How does an antibody grip a site that is part grease and part charge? The target here, a bacterial protein of the cold-shock DNA-binding family, presented aromatic side chains on its strands, bordered by loops carrying lysine, arginine and glutamate. Every structure and binding effect below was computed, and none was measured.

Target: MLLGKVKWFNNAKGYGFIVAEDGVDVFVHYSVIQMEGFRTLREGQLVRYEATEGPKGRLATRVIPRVEDDEPSQA

Starting Fv: VH: EVKLEESGGGLVQPGGSMKLSCATSGFIFSDYAMDWVRQSPEKGLEWVAEIDLHIFDYATYYAESVKGRFTISRDDSKRRVYLQMNTLRAEDTGIYYCTGGLPEQEVLEYWGQGTLVTVSA VL: DVVMTQTPLSLPVSLGNQASISCRSSQSLVDNSGHNLLHWYLQKPGQSPKLLIYKASNRASGVPDRFSGSGSGTDFTLKISRVEAEDLGVYFCSQTFQFPITFGSGTKLEIK

Co-folded model of the target and the binder:
């Protein structure tokens, strides 16, 4: 799985983009977001993802949201 | 200079059909979601329909009041958006604006001058 | 549908005075990123609407700094610090938080 940062996400339409580490935009549809409840992302959120090259560019096939360092594992 | 220019409005009887066209220039049309918004004295500004970008499969969205009667479409090579209106009703009367914006901005940024549609017996 | 309620419906003001227009939505317009998806338009007589303020507080290109937007959630305000004759028209708020896109009924700014 790769690491990326959410560039923007349109909640009304259920899609957006991740910026990959190489700077290329990766399209994200809400259906590939692995989370419980309403599937959405927030601008600037770090995610892990899998992607493939499609006819319209790089496409996420699986996205796992991560809440960066909110986990209280070191307290 | 950004320009949006609507055409195709006029007088039509209830139950009739009409197709509106919007010619655009001055921006990268293929990057913009495009919309129709209408305005009447009775209802004010009322969003009608939106068509999304090619990369989003030209997904379409409609106001409930027009679903099944109106079809939005676009031709990116001609920089045009269209509204096919069938089974017209008196309440469809108004000024129809072509508008749109970038999906990431989530706002209707550019507006045309409008074309008048009058549905009357 | 998100209902957008504007007050007042008519606002007479003397040139040089401040004007303040309220917009209330029937539900929160804050997205997951913290953006308020509420926008303001001015329709001058005989013209189409023109974007003034987007996402509650950001001025569109070419809009004078005497226009400012504020608010969050369900309550939003447009202020004009010193009204000029060219500000005459109808002001609309609008939300793009969810479909259908909806608009307020408008506030007519009248110069005394």
């Amino acid at each position: 799985m790769l690491l990326g940062k959410v560039k923007w996400f349109n909640n009304a339409k259920g899609y957006g983009f991740i910026v990959a580490e190489d700077g290329v935009d990766v399209f994200v549809h809400y259906s590939v977001i692995q989370m419980e409840g309403f599937r959405t992302l927030r601008e600037g959120q770090l995610v892990r993802y899998e992607a493939t090259e499609g006819p319209k560019g790089r496409l996420a096939t699986r996205v796992i949201p991560r809440v960066e360092d909110d986990e209280p594992s070191q307290a | 200079e950004v320009k949006l220019e609507e055409s195709g409005g006029g007088l039509v009887q209830p139950g009739g059909s009409m197709k509106l066209s919007c010619a655009t220039s001055g921006f990268i049309f293929s990057d913009y979601a495009m919309d129709w918004v209408r305005q009447s004295p009775e209802k004010g500004l009322e969003w009608v329909a939106e068509i999304d970008l090619h990369i989003f499969d030209y997904a379409t969205y409609y106001a409930e009041s027009v679903k099944g009667r109106f079809t939005i479409s676009r031709d990116d090579s001609k920089r045009r958006v269209y509204l096919q209106m069938n089974t017209l009703r008196a309440e469809d009367t108004g000024i129809y604006y072509c508008t749109g914006g970038l999906p990431e901005q989530e706002v209707l940024e550019y507006w045309g001058q409008g074309t008048l549609v009058t549905v009357s017996a | 549908d998100v209902v957008m309620t504007q007050t007042p419906l008519s606002l007479p003001v003397s040139l040089g005075n401040q004007a303040s227009i309220s917009c209330r939505s029937s539900q929160s317009l804050v997205d997951n990123s913290g953006h308020n998806l509420l926008h303001w338009y001015l329709q001058k007589p005989g013209q189409s609407p023109k974007l003034l303020i987007y996402k509650a507080s950001n001025r569109a290109s070419g809009v004078p700094d005497r226009f400012s937007g504020s608010g969050s959630g369900t309550d939003f305000t447009l202020k004009i610090s010193r009204v000029e004759a060219e500000d005459l028209g109808v002001y609309f708020c609008s939300q793009t938080f969810q479909f259908p896109i909806t608009f307020g009924s408008g506030t007519k700014l009248e110069i005394k």

Numbering runs sequentially along each chain. Binder residues are marked heavy or light, and unmarked residues belong to the target. Each variant was built on the best design so far, the incumbent, and compared with it.

The first variant combined heavy E50W and light N32L. The CDR-H2 glutamate had formed a salt bridge with K13, and the CDR-L1 asparagine had rested against T40. Under these mutations, predicted affinity fell sharply. No reliable binding arrangement emerged. Trading a lysine's charge partner for a bulky indole was a plausible cause, but the light-chain mutation could also have contributed.

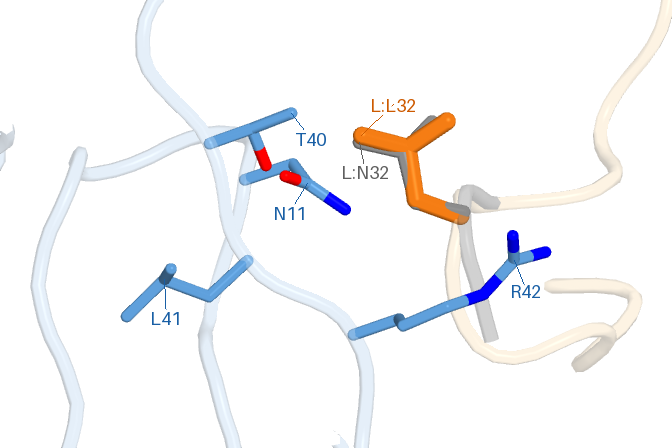
Light N32L laid onto the earlier pose near N11, T40, L41 and R42, with the old side chain gray, the new one orange and target residues blue. The close-ups each come from a single predicted structure, whose polar contacts are dashed; a bond that most other predictions lack is treated as absent in the text.

Heavy D52L changed a CDR-H2 aspartate that lay against K13 and Y15, salt-bridging the first and hydrogen-bonding to the second. This binder was predicted to bind far more weakly than the incumbent. It could not be placed on the target with confidence. Leucine has a similar branched shape but neither charge nor hydrogen-bond acceptors, which suggested that the polar interactions mattered.

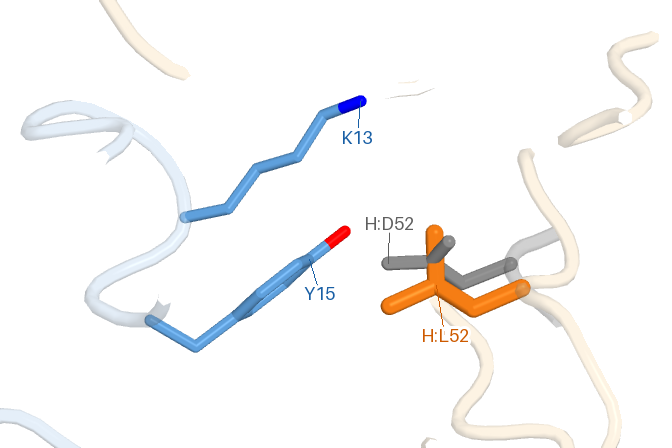
Heavy D52L with target K13 and Y15.

Heavy H54D, in the same loop, replaced a histidine that had a backbone hydrogen bond with K56. The variant's modelled binding outperformed the incumbent's, and it took over. The backbone bond survived, and the aspartate added a salt bridge to K56. A short polar side chain able to reach the lysine's amine probably suited this spot better than the ring.

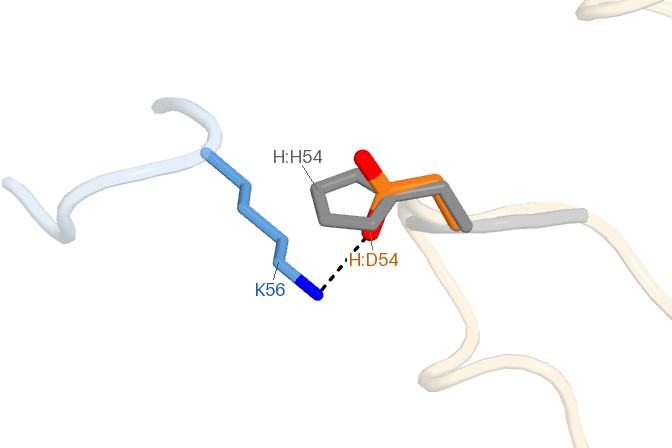
Heavy H54D with target K56.

Heavy D52L was then paired with heavy F56Y, altering both the partner of K13 and Y15 and a CDR-H2 phenylalanine that sat against Y15, F17 and F27. The computed verdict was much weakened binding. No trustworthy pose was found. Since heavy D52L had done as much alone, little could be learned about the tyrosine.

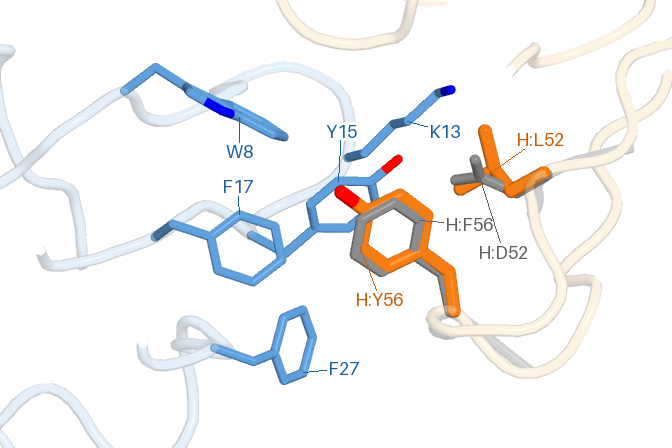
Heavy F56Y and D52L laid onto the earlier pose, with target W8, K13, Y15, F17 and F27.

Light F97K and F99M removed two CDR-L3 rings, the first only grazing A12 and the second lying against A12 and K13. This variant was expected to bind more weakly than the incumbent. The new lysine still grazed A12, while the methionine merely brushed K13. Lost packing at light 99 was the likelier explanation, though the mutations were not separated.

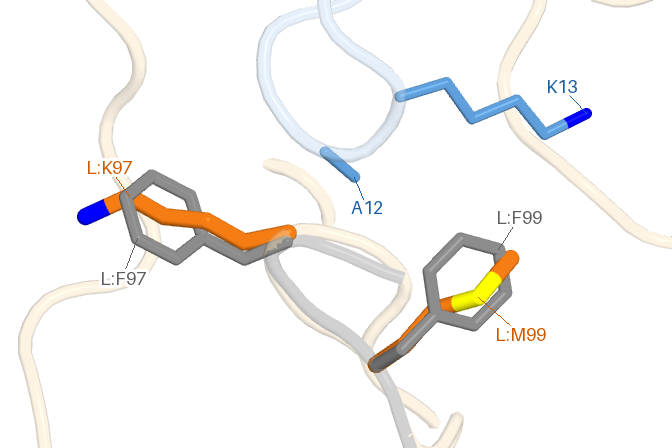
Light F99M and F97K with target A12 and K13.

Heavy F56Y returned alongside light S33T. The phenylalanine had contacted Y15, F17 and F27, and the CDR-L1 serine had hydrogen-bonded to the backbone of E43. With this pair, predicted affinity dropped steeply. The complex had no dependable geometry. An extra hydroxyl might have crowded the aromatic patch, or an extra methyl might have disturbed the serine's bond.

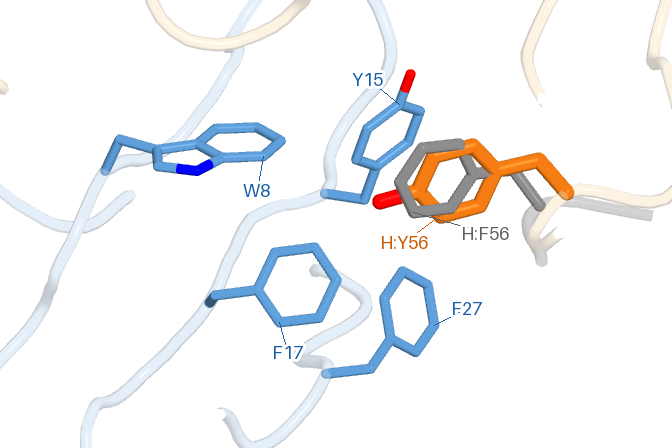
Heavy F56Y with target W8, Y15, F17 and F27.

Heavy D52T put a small polar residue in place of the aspartate bonded to K13 and Y15. In the prediction, this binder bound much more weakly than the incumbent. Its position on the target was left unresolved. A hydroxyl was apparently no substitute for the carboxylate.

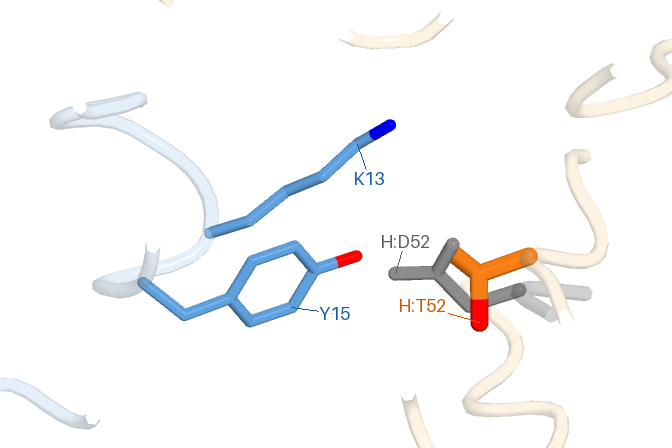
Heavy D52T with target K13 and Y15.

Heavy I55L came with heavy L102K. The CDR-H2 isoleucine had only skimmed F17 and K56, and the CDR-H3 leucine had made no consistent target contact. The pair's predicted binding surpassed the incumbent's, so both mutations were carried forward. Heavy L55 now settled against F17, while heavy K102 still had no steady partner. Moving the branch one carbon outward may have improved the fit to the ring, but neither mutation was tested alone.

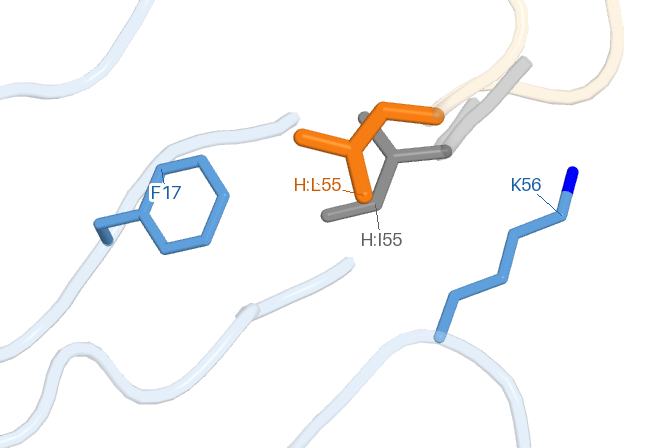
Heavy I55L with target F17 and K56.

Light D31A trimmed a CDR-L1 aspartate that had just brushed N11. The computed call was weaker binding than the incumbent's. The alanine and light L37 both packed against N11, and heavy E106 and light F97 gained backbone-mediated hydrogen bonds with it. However, light S33 lost its bond to the E43 backbone. That loss may have outweighed the gains, though the contacts did not settle the matter.

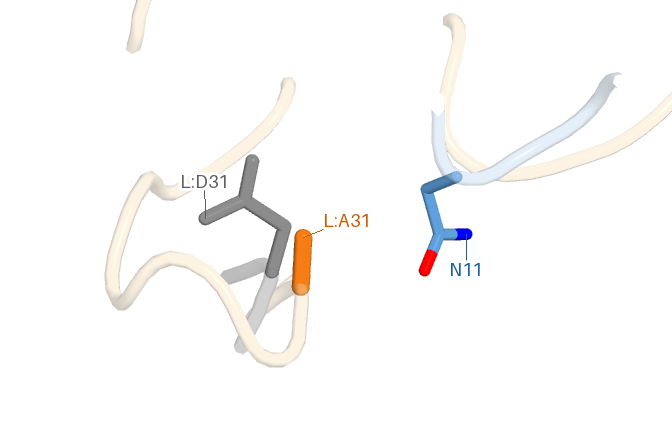
Light D31A with target N11.

Heavy D54N neutralized the aspartate that held K56 through a salt bridge and a backbone hydrogen bond. Binding was expected to be about on par with the incumbent, which stayed. The asparagine kept the backbone bond and replaced the salt bridge with a hydrogen bond. The earlier gain over histidine therefore probably reflected a well-placed polar group more than charge itself.

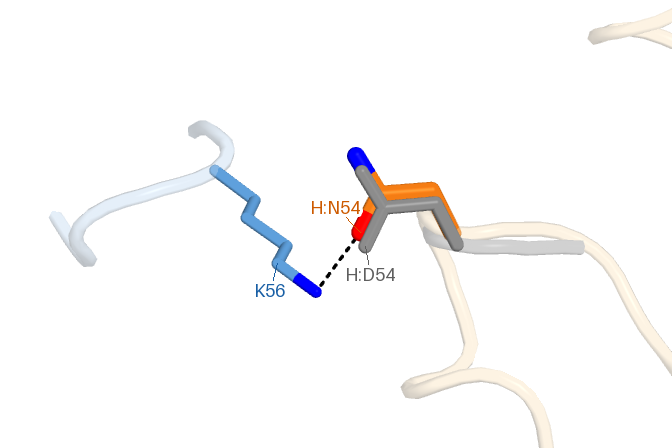
Heavy D54N with target K56.

Light S33P replaced the serine hydrogen-bonded to the E43 backbone. Under this mutation, modelled affinity moved downward. Proline, which cannot donate a hydrogen bond, made only glancing contact with R42. Light N32 gained contact with R42, light D31 a hydrogen bond to N11, and heavy L55 contact with K56. As with light D31A, new contacts seemed not to repay the loss at E43.

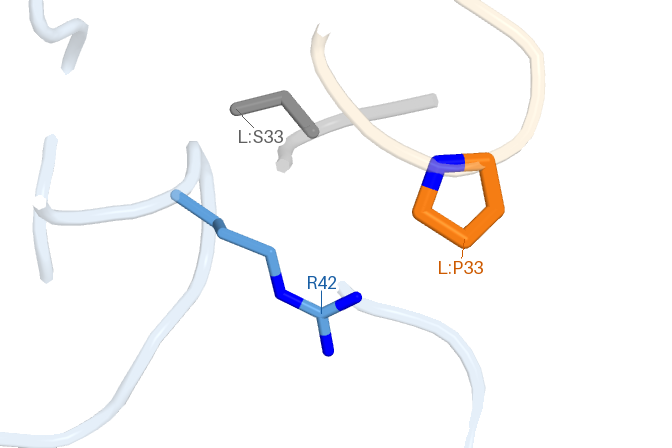
Light S33P with target R42, the old binder laid onto the new pose.

Heavy D52N and F56L changed the aspartate engaging K13 and Y15 together with the ring touching Y15, F17 and F27. This binder was computed to bind far more weakly than the incumbent. The asparagine kept its packing and hydrogen bond with Y15 but lost K13, as did the framework residue heavy Y61. The new leucine touched Y15 and F27, and heavy L55 reached F27. Losing K13 was the likely culprit, although the leucine's share was unknown.

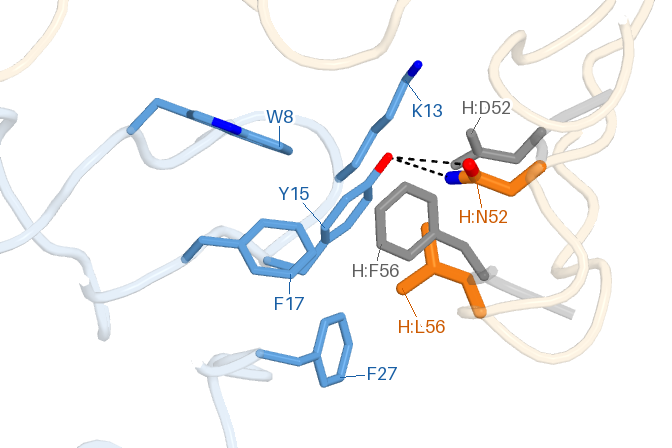
Heavy F56L and D52N with target W8, K13, Y15, F17 and F27.

Heavy D52Q offered a longer, neutral amide in place of the carboxylate shared by K13 and Y15. Its predicted binding fell far short of the incumbent's. No convincing complex was obtained. Hydrogen-bonding ability again seemed insufficient without aspartate's charge and reach.

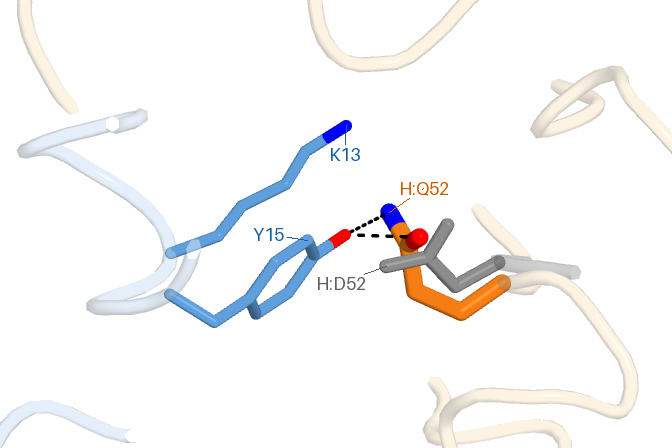
Heavy D52Q with target K13 and Y15.

Heavy F56S and E106T shortened the residue lying against Y15, F17 and F27 and a CDR-H3 glutamate resting on N10. Computed binding was essentially unchanged, and the incumbent remained. The serine touched only Y15 and the threonine scarcely reached N10, but heavy L55 extended onto F27. The large ring thus looked dispensable, perhaps because the neighboring leucine covered for it, though opposing effects of the two mutations could have cancelled.

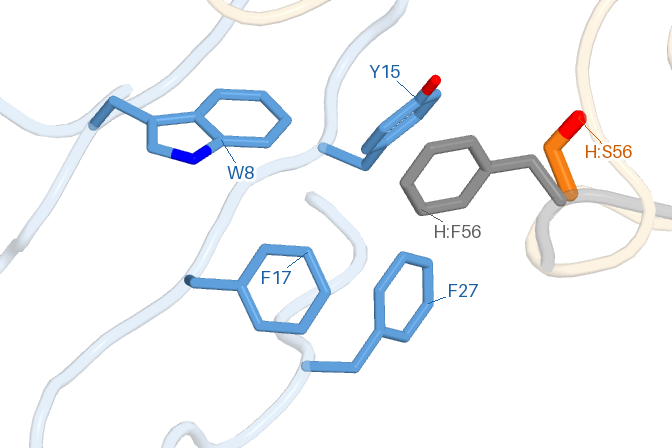
Heavy F56S with target W8, Y15, F17 and F27.

Heavy F56V, on its own, swapped that ring on Y15, F17 and F27 for a small branched side chain. The variant was expected to bind more strongly, and it became the incumbent. Valine kept contact with Y15 and F27, while heavy L55 added F27 to its contact with F17. Heavy L55 had made the same gain beside serine and leucine, so valine plausibly made room for it while keeping more nonpolar contact than serine did.

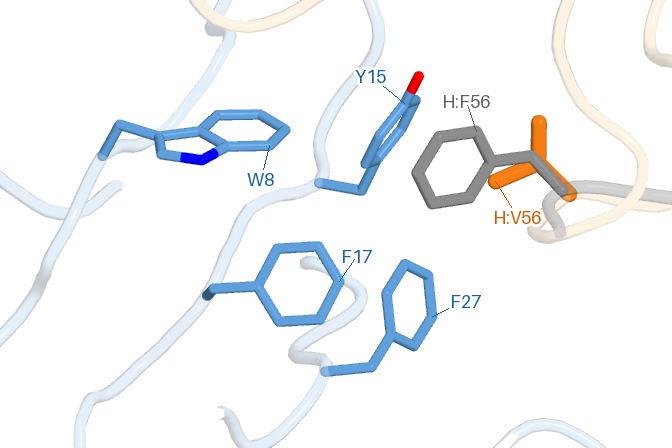
Heavy F56V with target W8, Y15, F17 and F27.

Heavy P103H changed a CDR-H3 proline that nestled against W8 and Y15 and had a backbone hydrogen bond with N10. With this mutation, predicted affinity declined. Histidine still touched W8 and hydrogen-bonded to Y15, but the packing on Y15 and the bond to N10 were gone. Proline's compact, rigid ring probably fitted the aromatics while holding the backbone in place.

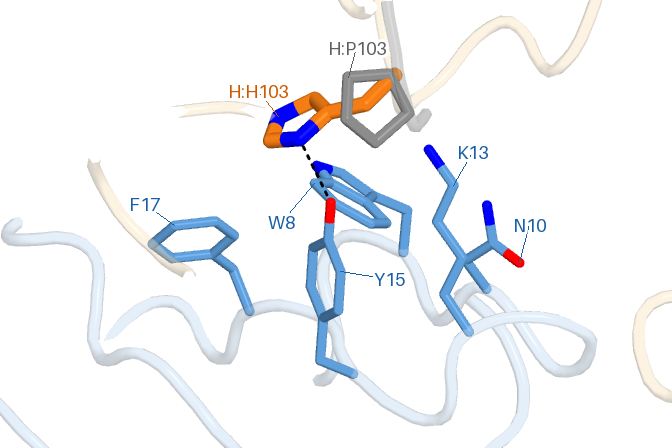
Heavy P103H with target W8, N10, K13, Y15 and F17.

Light S33D and F99L altered the serine bonded to the E43 backbone and the ring lying on A12 and K13. This binder was predicted to bind far more weakly than the incumbent. The aspartate kept the backbone bond and touched R42, but put its negative charge near E43. The leucine made no lasting contact, heavy Y61 left K13, and light H35 lost a hydrogen bond to E43. Repulsion and lost packing could both have contributed.

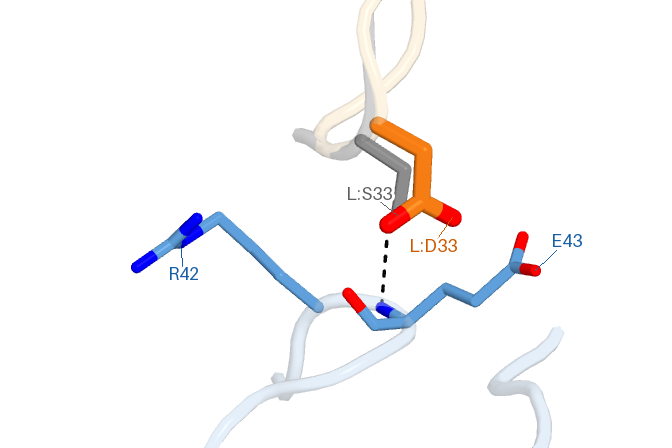
Light S33D with target R42 and E43.

Heavy D52I and light F97L replaced the aspartate holding K13 and Y15 and the phenylalanine grazing A12. The variant's modelled binding badly underperformed the incumbent's. The pose shifted, with the isoleucine against Y15 and F27 and the leucine forming a backbone hydrogen bond with N10. Heavy Y61 again lost K13, and light H35 lost E43. The missing salt bridge was the probable cause, though the light-chain mutation was not isolated.

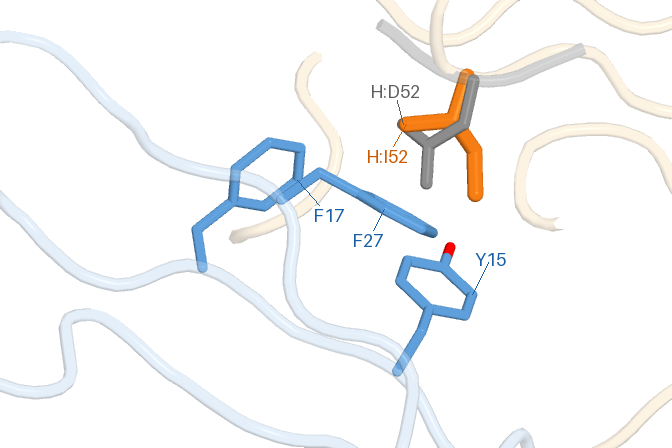
Heavy D52I with target Y15, F17 and F27, the old binder laid onto the new pose.

The best design overall was the heavy F56V variant, which also carried heavy H54D, I55L and L102K and left the light chain unchanged. It had a confidently modelled interface and was predicted to bind far better than the starting Fv.

Final Fv: VH: EVKLEESGGGLVQPGGSMKLSCATSGFIFSDYAMDWVRQSPEKGLEWVAEIDLDLVDYATYYAESVKGRFTISRDDSKRRVYLQMNTLRAEDTGIYYCTGGKPEQEVLEYWGQGTLVTVSA VL: DVVMTQTPLSLPVSLGNQASISCRSSQSLVDNSGHNLLHWYLQKPGQSPKLLIYKASNRASGVPDRFSGSGSGTDFTLKISRVEAEDLGVYFCSQTFQFPITFGSGTKLEIK

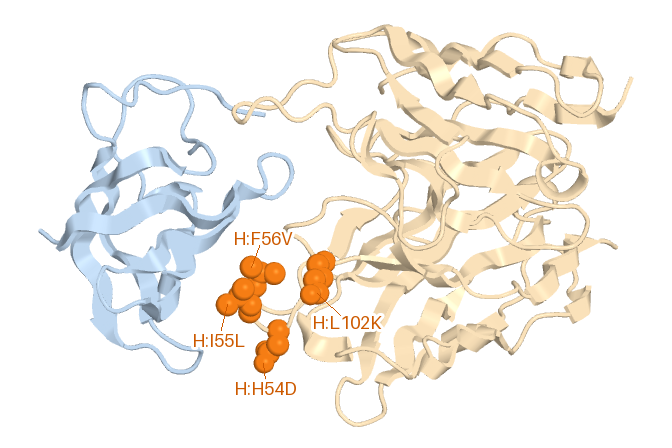
The whole final complex, with the target pale blue, the binder pale orange and side chains that differ from the start shown as orange spheres.

Above all, the predictions favored aspartate at heavy 52, bridging K13 and Y15. Every variant that replaced it, with a polar or a nonpolar residue, fared far worse. Heavy E50, heavy Y61 and light F99 completed the surroundings of K13, although the evidence for keeping the glutamate and phenylalanine came only from paired mutations. K56 was less demanding, accepting aspartate or asparagine at heavy 54 alongside its salt bridge to heavy D57.

On the aromatic face, the models favored aliphatic side chains: leucine at heavy 55 and valine at heavy 56 over F17, F27 and Y15, and proline at heavy 103 against W8 and Y15. At the edge, they favored serine at light 33, bonded to the E43 backbone. The changes to avoid were those that removed a partner of K13, broke that serine's bond or, less certainly, brought an acid close to E43. Extra contacts elsewhere did not rescue predicted binding when those interactions were lost.